Editing an antibody against a DUF2283 protein

The target is a DUF2283 domain-containing protein from Planctomycetaceae, possibly just one domain of it, and the binder is an antibody Fv. All structures and binding outcomes here come from computer prediction, not experimental measurement.

Target: MKFVRYNDQVAVIVKSGQELLAENPGSDLDNHLGLWFGEVNEAGRPIVYTIPEEHVDAAETVSPIYQH

Starting design: VH: QVQLQESGPGLVKPSETLSLTCTVSGGSISRRDYYWGWIRQPPGKGLEWIGSIDYKGSANYNPSLKSRVTISVDTSKNQFSLKMNSMTAADTAVYYCARQYKILVNTDTNQYIRFVDYWGQGTLVTVSS VL: QSALTQPPSVSGAPGQRVAISCTGSSANFGDGIFVHWYQQLPRTAPKLLIYGDNRRASGVPDRFSGSQSGTSASLVITGLQPEDEADYFCQSYENSTKVSVFGTGTKVTVL

Predicted complex (target, then binder):
Amino acid sequence: MKFVRYNDQVAVIVKSGQELLAENPGSDLDNHLGLWFGEVNEAGRPIVYTIPEEHVDAAETVSPIYQH
Amino acid sequence: QVQLQESGPGLVKPSETLSLTCTVSGGSISRRDYYWGWIRQPPGKGLEWIGSIDYKGSANYNPSLKSRVTISVDTSKNQFSLKMNSMTAADTAVYYCARQYKILVNTDTNQYIRFVDYWGQGTLVTVSS
Amino acid sequence: QSALTQPPSVSGAPGQRVAISCTGSSANFGDGIFVHWYQQLPRTAPKLLIYGDNRRASGVPDRFSGSQSGTSASLVITGLQPEDEADYFCQSYENSTKVSVFGTGTKVTVL
């Protein structure tokens, strides 16, 4: 798993820009990341936010929550 | 830190055109996923979205105002503007410029959200003869 | 489209929990709606509190949270503080028309 910070909150990268573009043809999402902040909707599905790569900070530290 | 500052006349006569400019500092107006908008608030009342424009000049407007509103962008000056024709007393309000940020949220279905992450301080426009 | 409906006012004592509803038509609210929230202190511009499902803007205390269900959304303030006395607005975005719509506003009074 790879972690980043966005607005001082740690998130997991769950989608690359290429995956986002493939799922959304004709979009400009190739320079974005799909970020998961650990929350799910009422149906239990992850809520994934697409954030421009330039708006995230690299987090080289692995969150303890995601270590097994 | 991005900052937005409204400028323009505080008094407009009935039937005349309002012209406001928003100057963006601390960041570039020419960026994807941002929309540059205008929002107004009549004294003591709620907020009304007027419209927004991206840096390429593509604009969207509140349907109730669309016939008399034009928003434009000047990337060389890092500015965007509002023109509103045929002003009446009902148009007296504080006018805010705003930056809207667009995100695609992926769950069961995909949907775009847009919300205002930065507001100008607002400028009061009074319509009076 | 008409504004989203909010109660005109709510009140609570310091330390209490208050909730502000935001209701739209089914045309404005579908499954997985996202409603954003703004705080407006007296004589100031609004500022972003909550966006998306329940993402707090930078610097917003964790006593502020949002939730959505059906055609309704709520802003919840726990541990109410005197400085929370302000107007609060919800806002939605319609994907097909690209129109943003604000709620009618709620004044929070701290007793």

Residues are numbered sequentially along each chain. The heavy-chain CDR-H3 loop lies along a target strand, pairing backbones with Val48 and Thr50. CDR-H1 arginines form salt bridges with target Asp30 and Glu54, while light-chain CDR-L2 covers target Phe37, Ile47 and Tyr49. This design begins as the current lead.

Problem: Heavy-chain Leu104 packs against target Thr50, and light-chain Ala57 has no steady contact. Would you expect Leu104→Phe with Ala57→Pro to loosen the hold?

Solution: No, the predicted hold tightens, and this mutant becomes the current lead. Phe104 keeps the backbone bonds and also reaches target Asn24 and Leu29, while Pro57 grazes target Asn7. Light-chain Tyr51 gains a hydrogen bond to Asn7. The ring may fill space better, but either edit could be responsible.

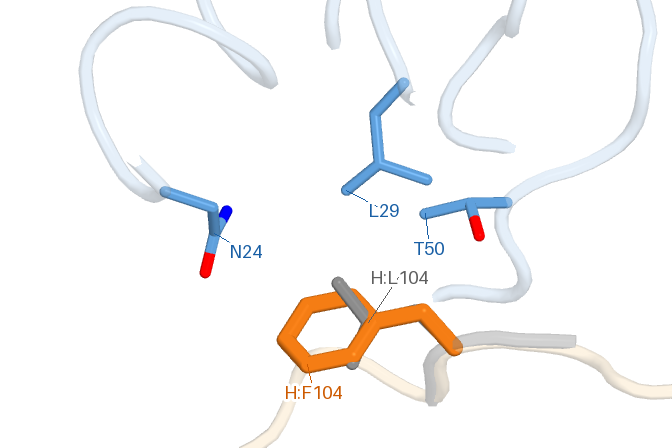
Heavy-chain Leu104→Phe, old side chain gray and new orange, with target Asn24, Leu29 and Thr50 in blue. These views use one predicted model apiece and draw its polar contacts as dashes; the text counts only contacts that most of the models share.

Problem: Heavy-chain Phe104 covers that patch, light-chain Arg55 touches target Gln9, Phe37 and Tyr49, and light-chain Ser58 hydrogen-bonds to target Asp8. Does combining Phe104→Leu, Arg55→Tyr and Ser58→Tyr cost affinity?

Solution: Yes, predicted affinity falls sharply, and no reliable pose emerges. Leucine was accommodated in the starting design, so the bulky tyrosines probably contribute.

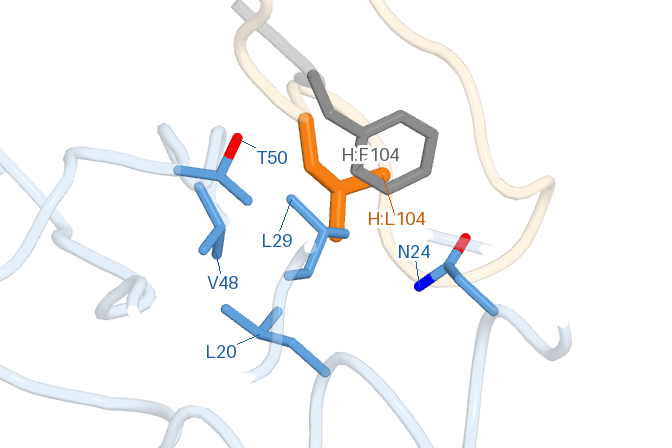
Heavy-chain Phe104→Leu with target Asn24, Leu29 and Thr50.

Problem: Light-chain Asp53 touches target Ile47 and Tyr49 near the like-charged Glu39, and light-chain Arg55 hydrogen-bonds to target Gln9. How would Asp53→Phe with Arg55→Leu change the interaction?

Solution: It likely wouldn't change the predicted binding, so the current lead stays. Phe53 packs against target Glu39 and Ile47. Leu55 still covers target Phe37 and Tyr49 but loses the Gln9 bond. Relief from repulsion may offset that loss.

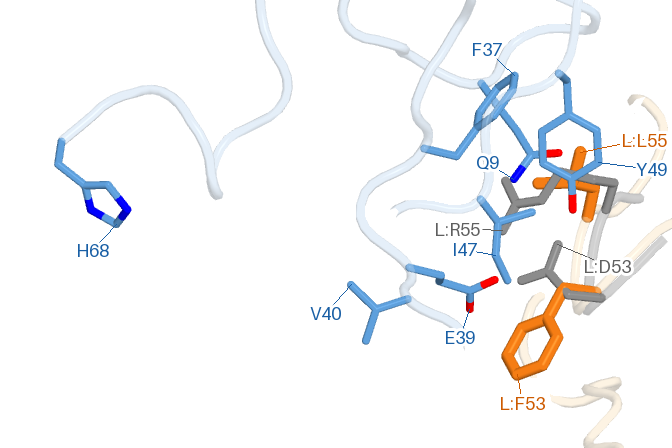
Light-chain Asp53→Phe and Arg55→Leu with target Gln9, Phe37, Glu39, Ile47 and Tyr49.

Problem: Heavy-chain Phe104 spans target Asn24, Leu29 and Thr50, and light-chain Ser58 bonds to target Asp8. Should Phe104→Ile with Ser58→Ala loosen the hold?

Solution: Yes, the modelled hold loosens greatly. Ile104 loses Asn24 and a hydrogen bond to Thr50, while Ala58 can only rest against Asp8. Either shorter reach or the missing hydroxyl could matter.

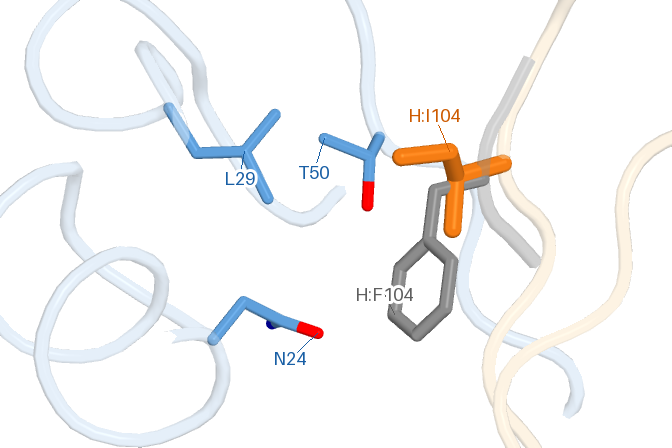
Heavy-chain Phe104→Ile with target Asn24, Leu29 and Thr50.

Problem: Heavy-chain Tyr101 hydrogen-bonds to target His55, light-chain Phe34 packs against target Ile47, and light-chain Ser58 bonds to target Asp8. Does the Tyr101→Trp, Phe34→Leu and Ser58→Gly mutant lose affinity?

Solution: Yes, much of its predicted affinity goes. Trp101 trades His55 for target Tyr6 and Ile51, and Leu34 and Gly58 make no lasting contact. The losses plausibly add up.

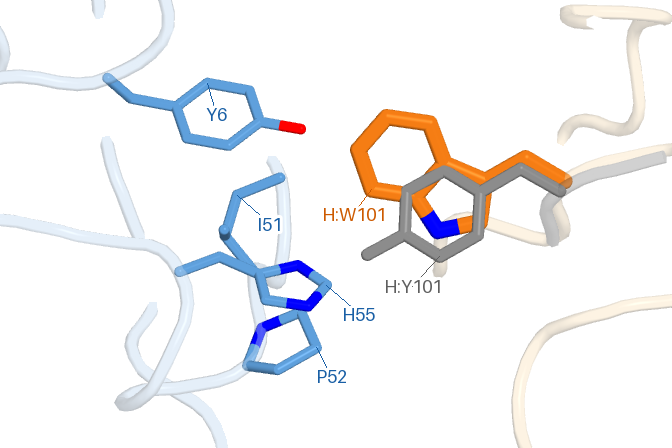
Heavy-chain Tyr101→Trp with target Tyr6, Ile51, Pro52 and His55.

Problem: Heavy-chain Arg32 packs against target Asp28 and pairs with Asp30, while light-chain Tyr51 bonds to target Asn7. How would Arg32→Met with Tyr51→Ser change the interaction?

Solution: It is predicted to weaken greatly, leaving no dependable pose. Methionine cannot form the salt bridge and serine is much shorter than tyrosine, so both are suspects.

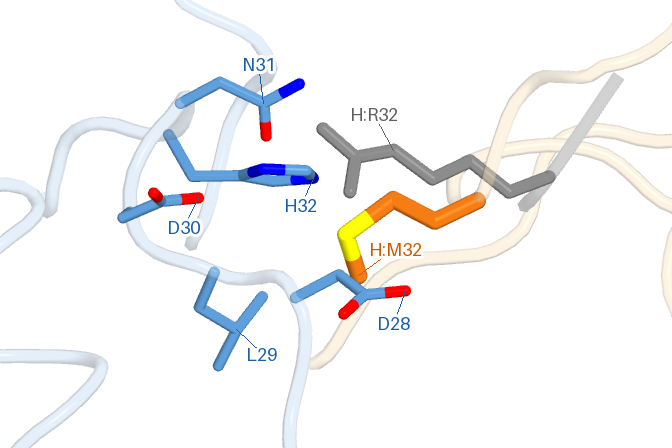
Heavy-chain Arg32→Met with target Asp28, Asp30 and Asn31.

Problem: Light-chain Tyr51, the partner of target Asn7, is a framework residue. Would you expect Tyr51→His alone to loosen the hold?

Solution: Yes, the computed hold loosens drastically and the pose becomes uncertain. Histidine can hydrogen-bond, but its smaller ring may fall short.

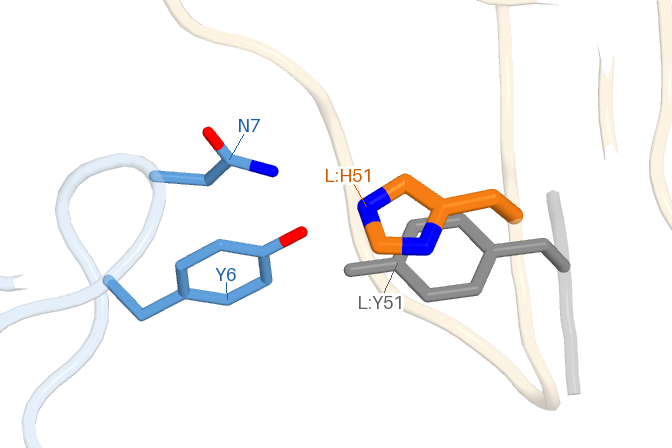
Light-chain Tyr51→His with target Tyr6 and Asn7.

Problem: Light-chain Tyr51 offers target Asn7 a hydroxyl, a group threonine also carries. Does Tyr51→Thr cost affinity?

Solution: Yes, predicted affinity drops steeply, without a trustworthy pose. A hydroxyl so near the backbone probably cannot replace one at the tip of a ring.

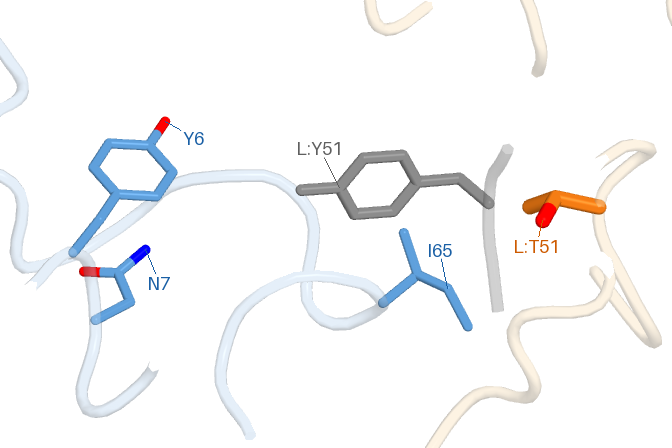
Light-chain Tyr51→Thr with target Tyr6, Asn7 and Ile65.

Problem: Heavy-chain Phe104 and Asn106 pair backbones with target Thr50 and Val48, and Asn106 also bonds to target Lys15. How would Phe104→Pro with Asn106→Asp change the interaction?

Solution: The prediction is far weaker binding, with no settled pose. Proline lacks a backbone NH and may break the strand pairing, though aspartate's share is unknown.

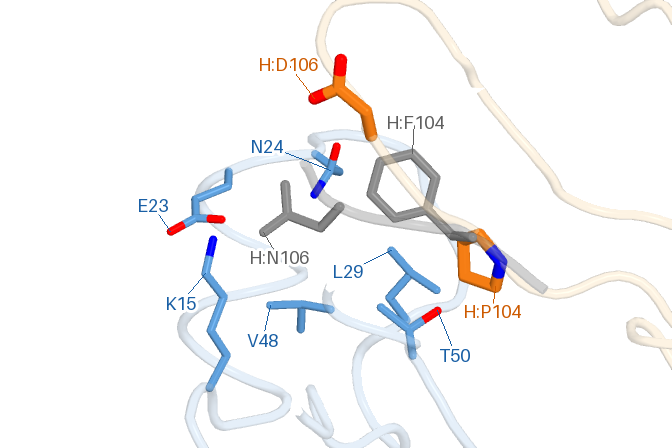
Heavy-chain Phe104→Pro and Asn106→Asp, laid onto the earlier design's pose, with target Lys15, Val48 and Thr50.

Problem: Light-chain Tyr51 brings bulk as well as its bond to target Asn7. Should Tyr51→Leu loosen the hold?

Solution: Yes, the predicted hold is far looser, and the placement is unreliable. The starting design docks without the Asn7 bond, so tyrosine's shape probably matters too, perhaps by supporting nearby loops.

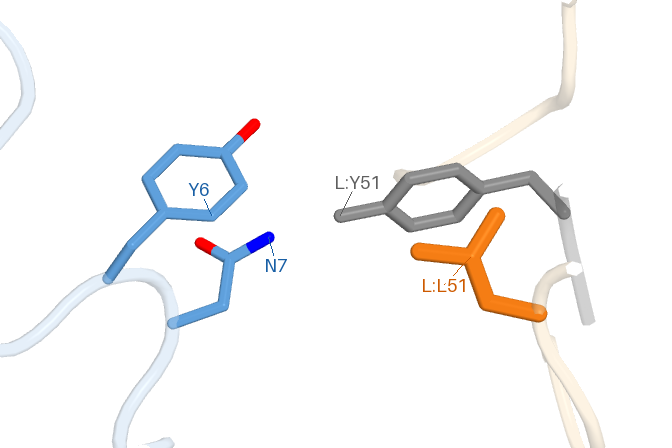
Light-chain Tyr51→Leu with target Tyr6 and Asn7.

Problem: Light-chain Arg55 bonds to target Gln9 and lies against Phe37 and Tyr49. Does the Arg55→Ile mutant lose affinity?

Solution: Yes, predicted affinity declines. Ile55 keeps the packing but loses the Gln9 bond, suggesting that arginine's polar tip helps. The earlier leucine may have fitted better or been offset by light-chain Phe53.

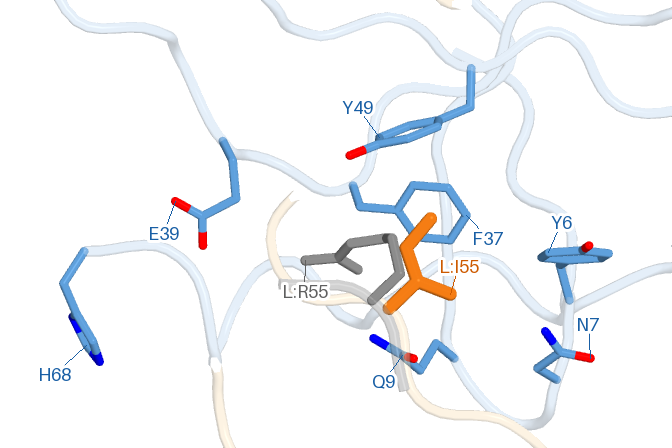
Light-chain Arg55→Ile with target Gln9, Phe37, Glu39 and Tyr49.

Problem: In the current lead, heavy-chain Arg31 only brushes target His55, and light-chain Arg56 skims target Asn7 and Gln9. How would Arg31→Asn with Arg56→Ser change the interaction?

Solution: Predicted binding stays about the same, and the edits are not kept. Asn31 grazes target Glu54, and Ser56 skims the same residues as before. Both positions appear peripheral.

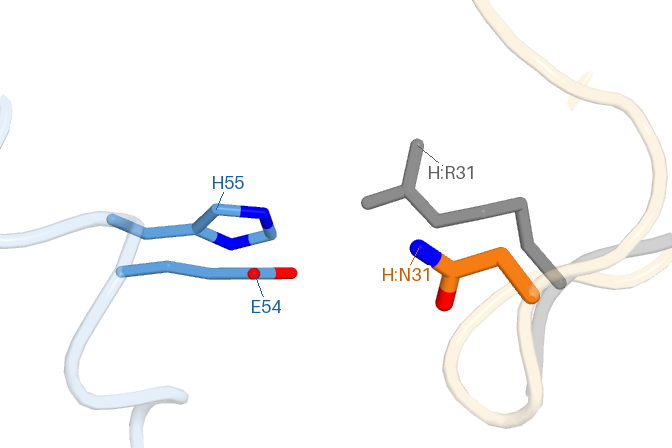
Heavy-chain Arg31→Asn with target Glu54 and His55.

Problem: Heavy-chain Arg32 pairs with target Asp30, and heavy-chain Phe104 covers target Asn24, Leu29 and Thr50. Would you expect Arg32→His with Phe104→His to loosen the hold?

Solution: Yes, the modelled hold loosens considerably. His32 loses the salt bridge, and His104 bonds to Thr50 but abandons Asn24 and Leu29. Lost charge and lost packing may both count.

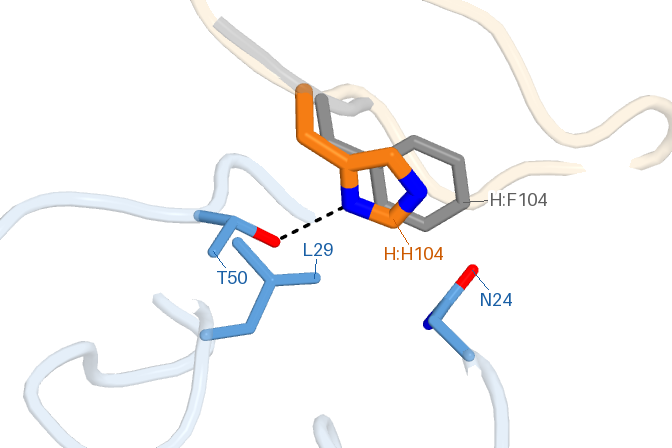
Heavy-chain Phe104→His with target Asn24, Leu29 and Thr50.

Problem: Heavy-chain Phe104 rests against target Asn24, Leu29 and Thr50, while light-chain Ser58 bonds to target Asp8. Does Phe104→Tyr with Ser58→Tyr cost affinity?

Solution: Yes, predicted affinity is lower. Tyr104 keeps the packing and adds a hydrogen bond to Asn24, but Tyr58 merely leans on Asp8. That lost bond may be the cost, though the edits are not tested separately.

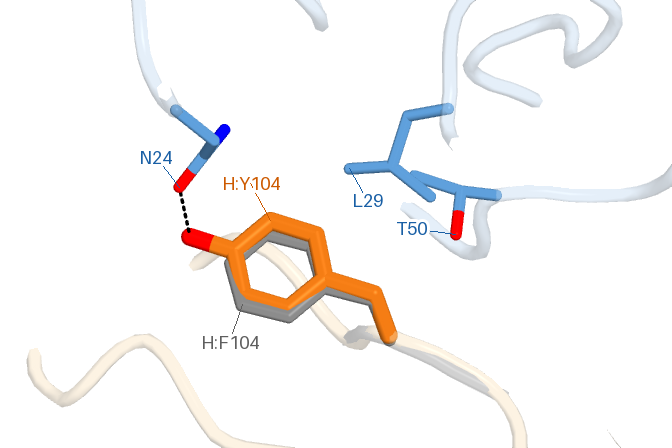
Heavy-chain Phe104→Tyr with target Asn24, Leu29 and Thr50.

Problem: Heavy-chain Asn106 hydrogen-bonds to target Lys15 and the backbone of Val48. How would Asn106→Ile change the interaction?

Solution: It is predicted to strengthen it, and this mutant becomes the current lead. Ile106 keeps the backbone pairing and packs against target Lys15 and Thr50. Lysine's hydrocarbon stem may offer more than an exposed hydrogen bond does, and isoleucine suits a strand.

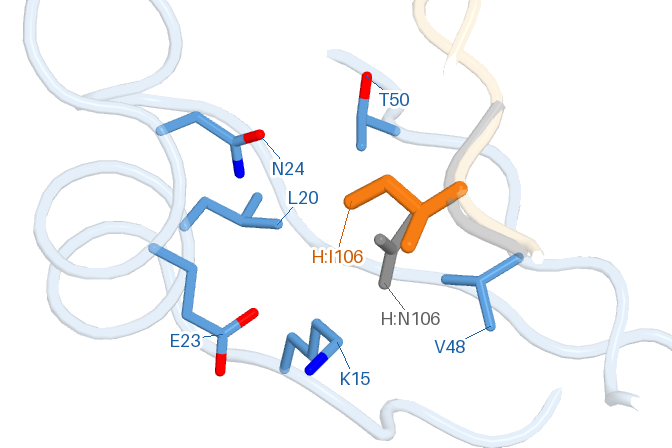
Heavy-chain Asn106→Ile with target Lys15, Val48 and Thr50.

Problem: Heavy-chain Tyr34 and Ile113 lightly touch target His55 and Tyr49, respectively. Should Tyr34→Arg with Ile113→Val loosen the hold?

Solution: No, the predicted hold is essentially unchanged, and the current lead stays. Arg34 still grazes His55, while Val113 loses contact. Neither position seems to bear much load.

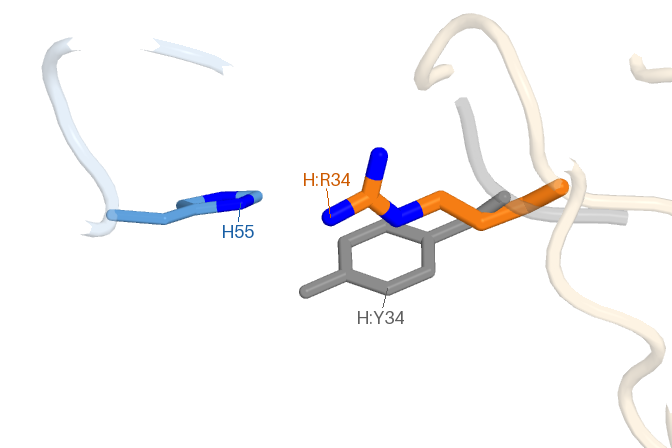
Heavy-chain Tyr34→Arg with target His55.

Problem: Heavy-chain Arg31 now bonds to target Glu54 and His55, heavy-chain Lys102 brushes target Asp28, and light-chain Asp53 sits near target Glu39. Does the Arg31→Ser, Lys102→Glu and Asp53→Leu mutant lose affinity?

Solution: No, it gains predicted affinity and becomes the current lead. Ser31 and Glu102 have no steady contacts, while Leu53 packs against target Glu39 and Ile47. Removing the repulsion is a plausible reason, but no edit is isolated.

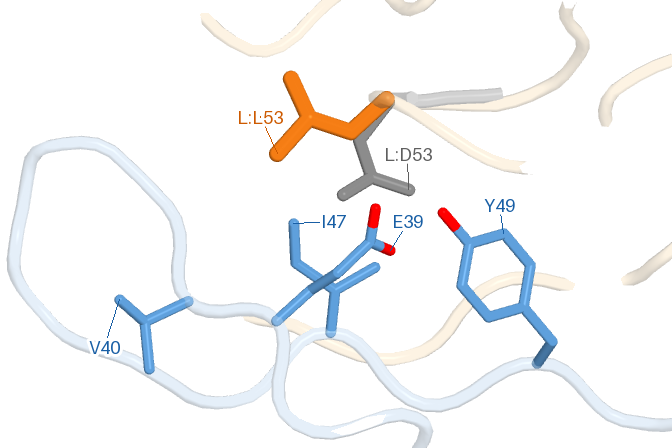
Light-chain Asp53→Leu with target Glu39, Val40, Ile47 and Tyr49.

This mutant is the best overall, with a confidently modelled interface and far better predicted binding than the start. It carries heavy-chain Arg31→Ser, Lys102→Glu, Leu104→Phe and Asn106→Ile, plus light-chain Asp53→Leu and Ala57→Pro.

Final design: VH: QVQLQESGPGLVKPSETLSLTCTVSGGSISSRDYYWGWIRQPPGKGLEWIGSIDYKGSANYNPSLKSRVTISVDTSKNQFSLKMNSMTAADTAVYYCARQYEIFVITDTNQYIRFVDYWGQGTLVTVSS VL: QSALTQPPSVSGAPGQRVAISCTGSSANFGDGIFVHWYQQLPRTAPKLLIYGLNRRPSGVPDRFSGSQSGTSASLVITGLQPEDEADYFCQSYENSTKVSVFGTGTKVTVL

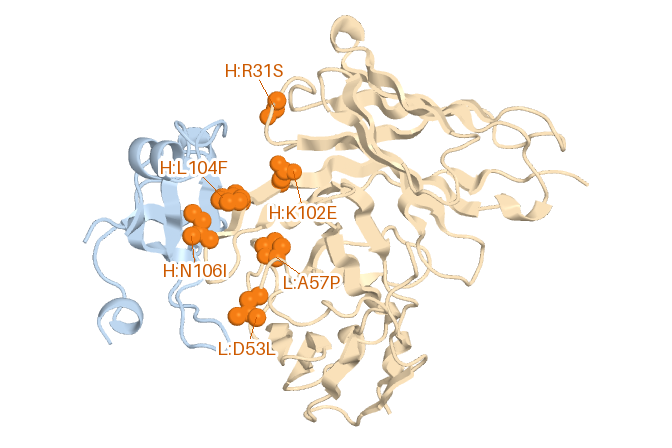
The final complex, target pale blue and binder pale orange, with side chains that differ from the start as orange spheres.

For this target, the predictions favor a CDR-H3 that pairs backbones with target Val48 and Thr50. On the heavy chain, they favor phenylalanine at 104 to reach target Asn24 and Leu29, and isoleucine at 106 against target Lys15. More tentatively, they favor keeping heavy-chain Arg32 by target Asp30 and heavy-chain Tyr101 by target His55.

On the light chain, they favor Tyr51 most clearly, then Arg55 for its mix of packing and hydrogen bonding. Grouped edits also point to Ser58 by target Asp8, Phe34 on target Ile47, and a nonpolar residue at 53 beside target Glu39. The changes to avoid, by these predictions, are replacing light-chain Tyr51, putting proline into the paired strand, shrinking heavy-chain Phe104, and stripping the polar groups from light-chain Arg55 or Ser58.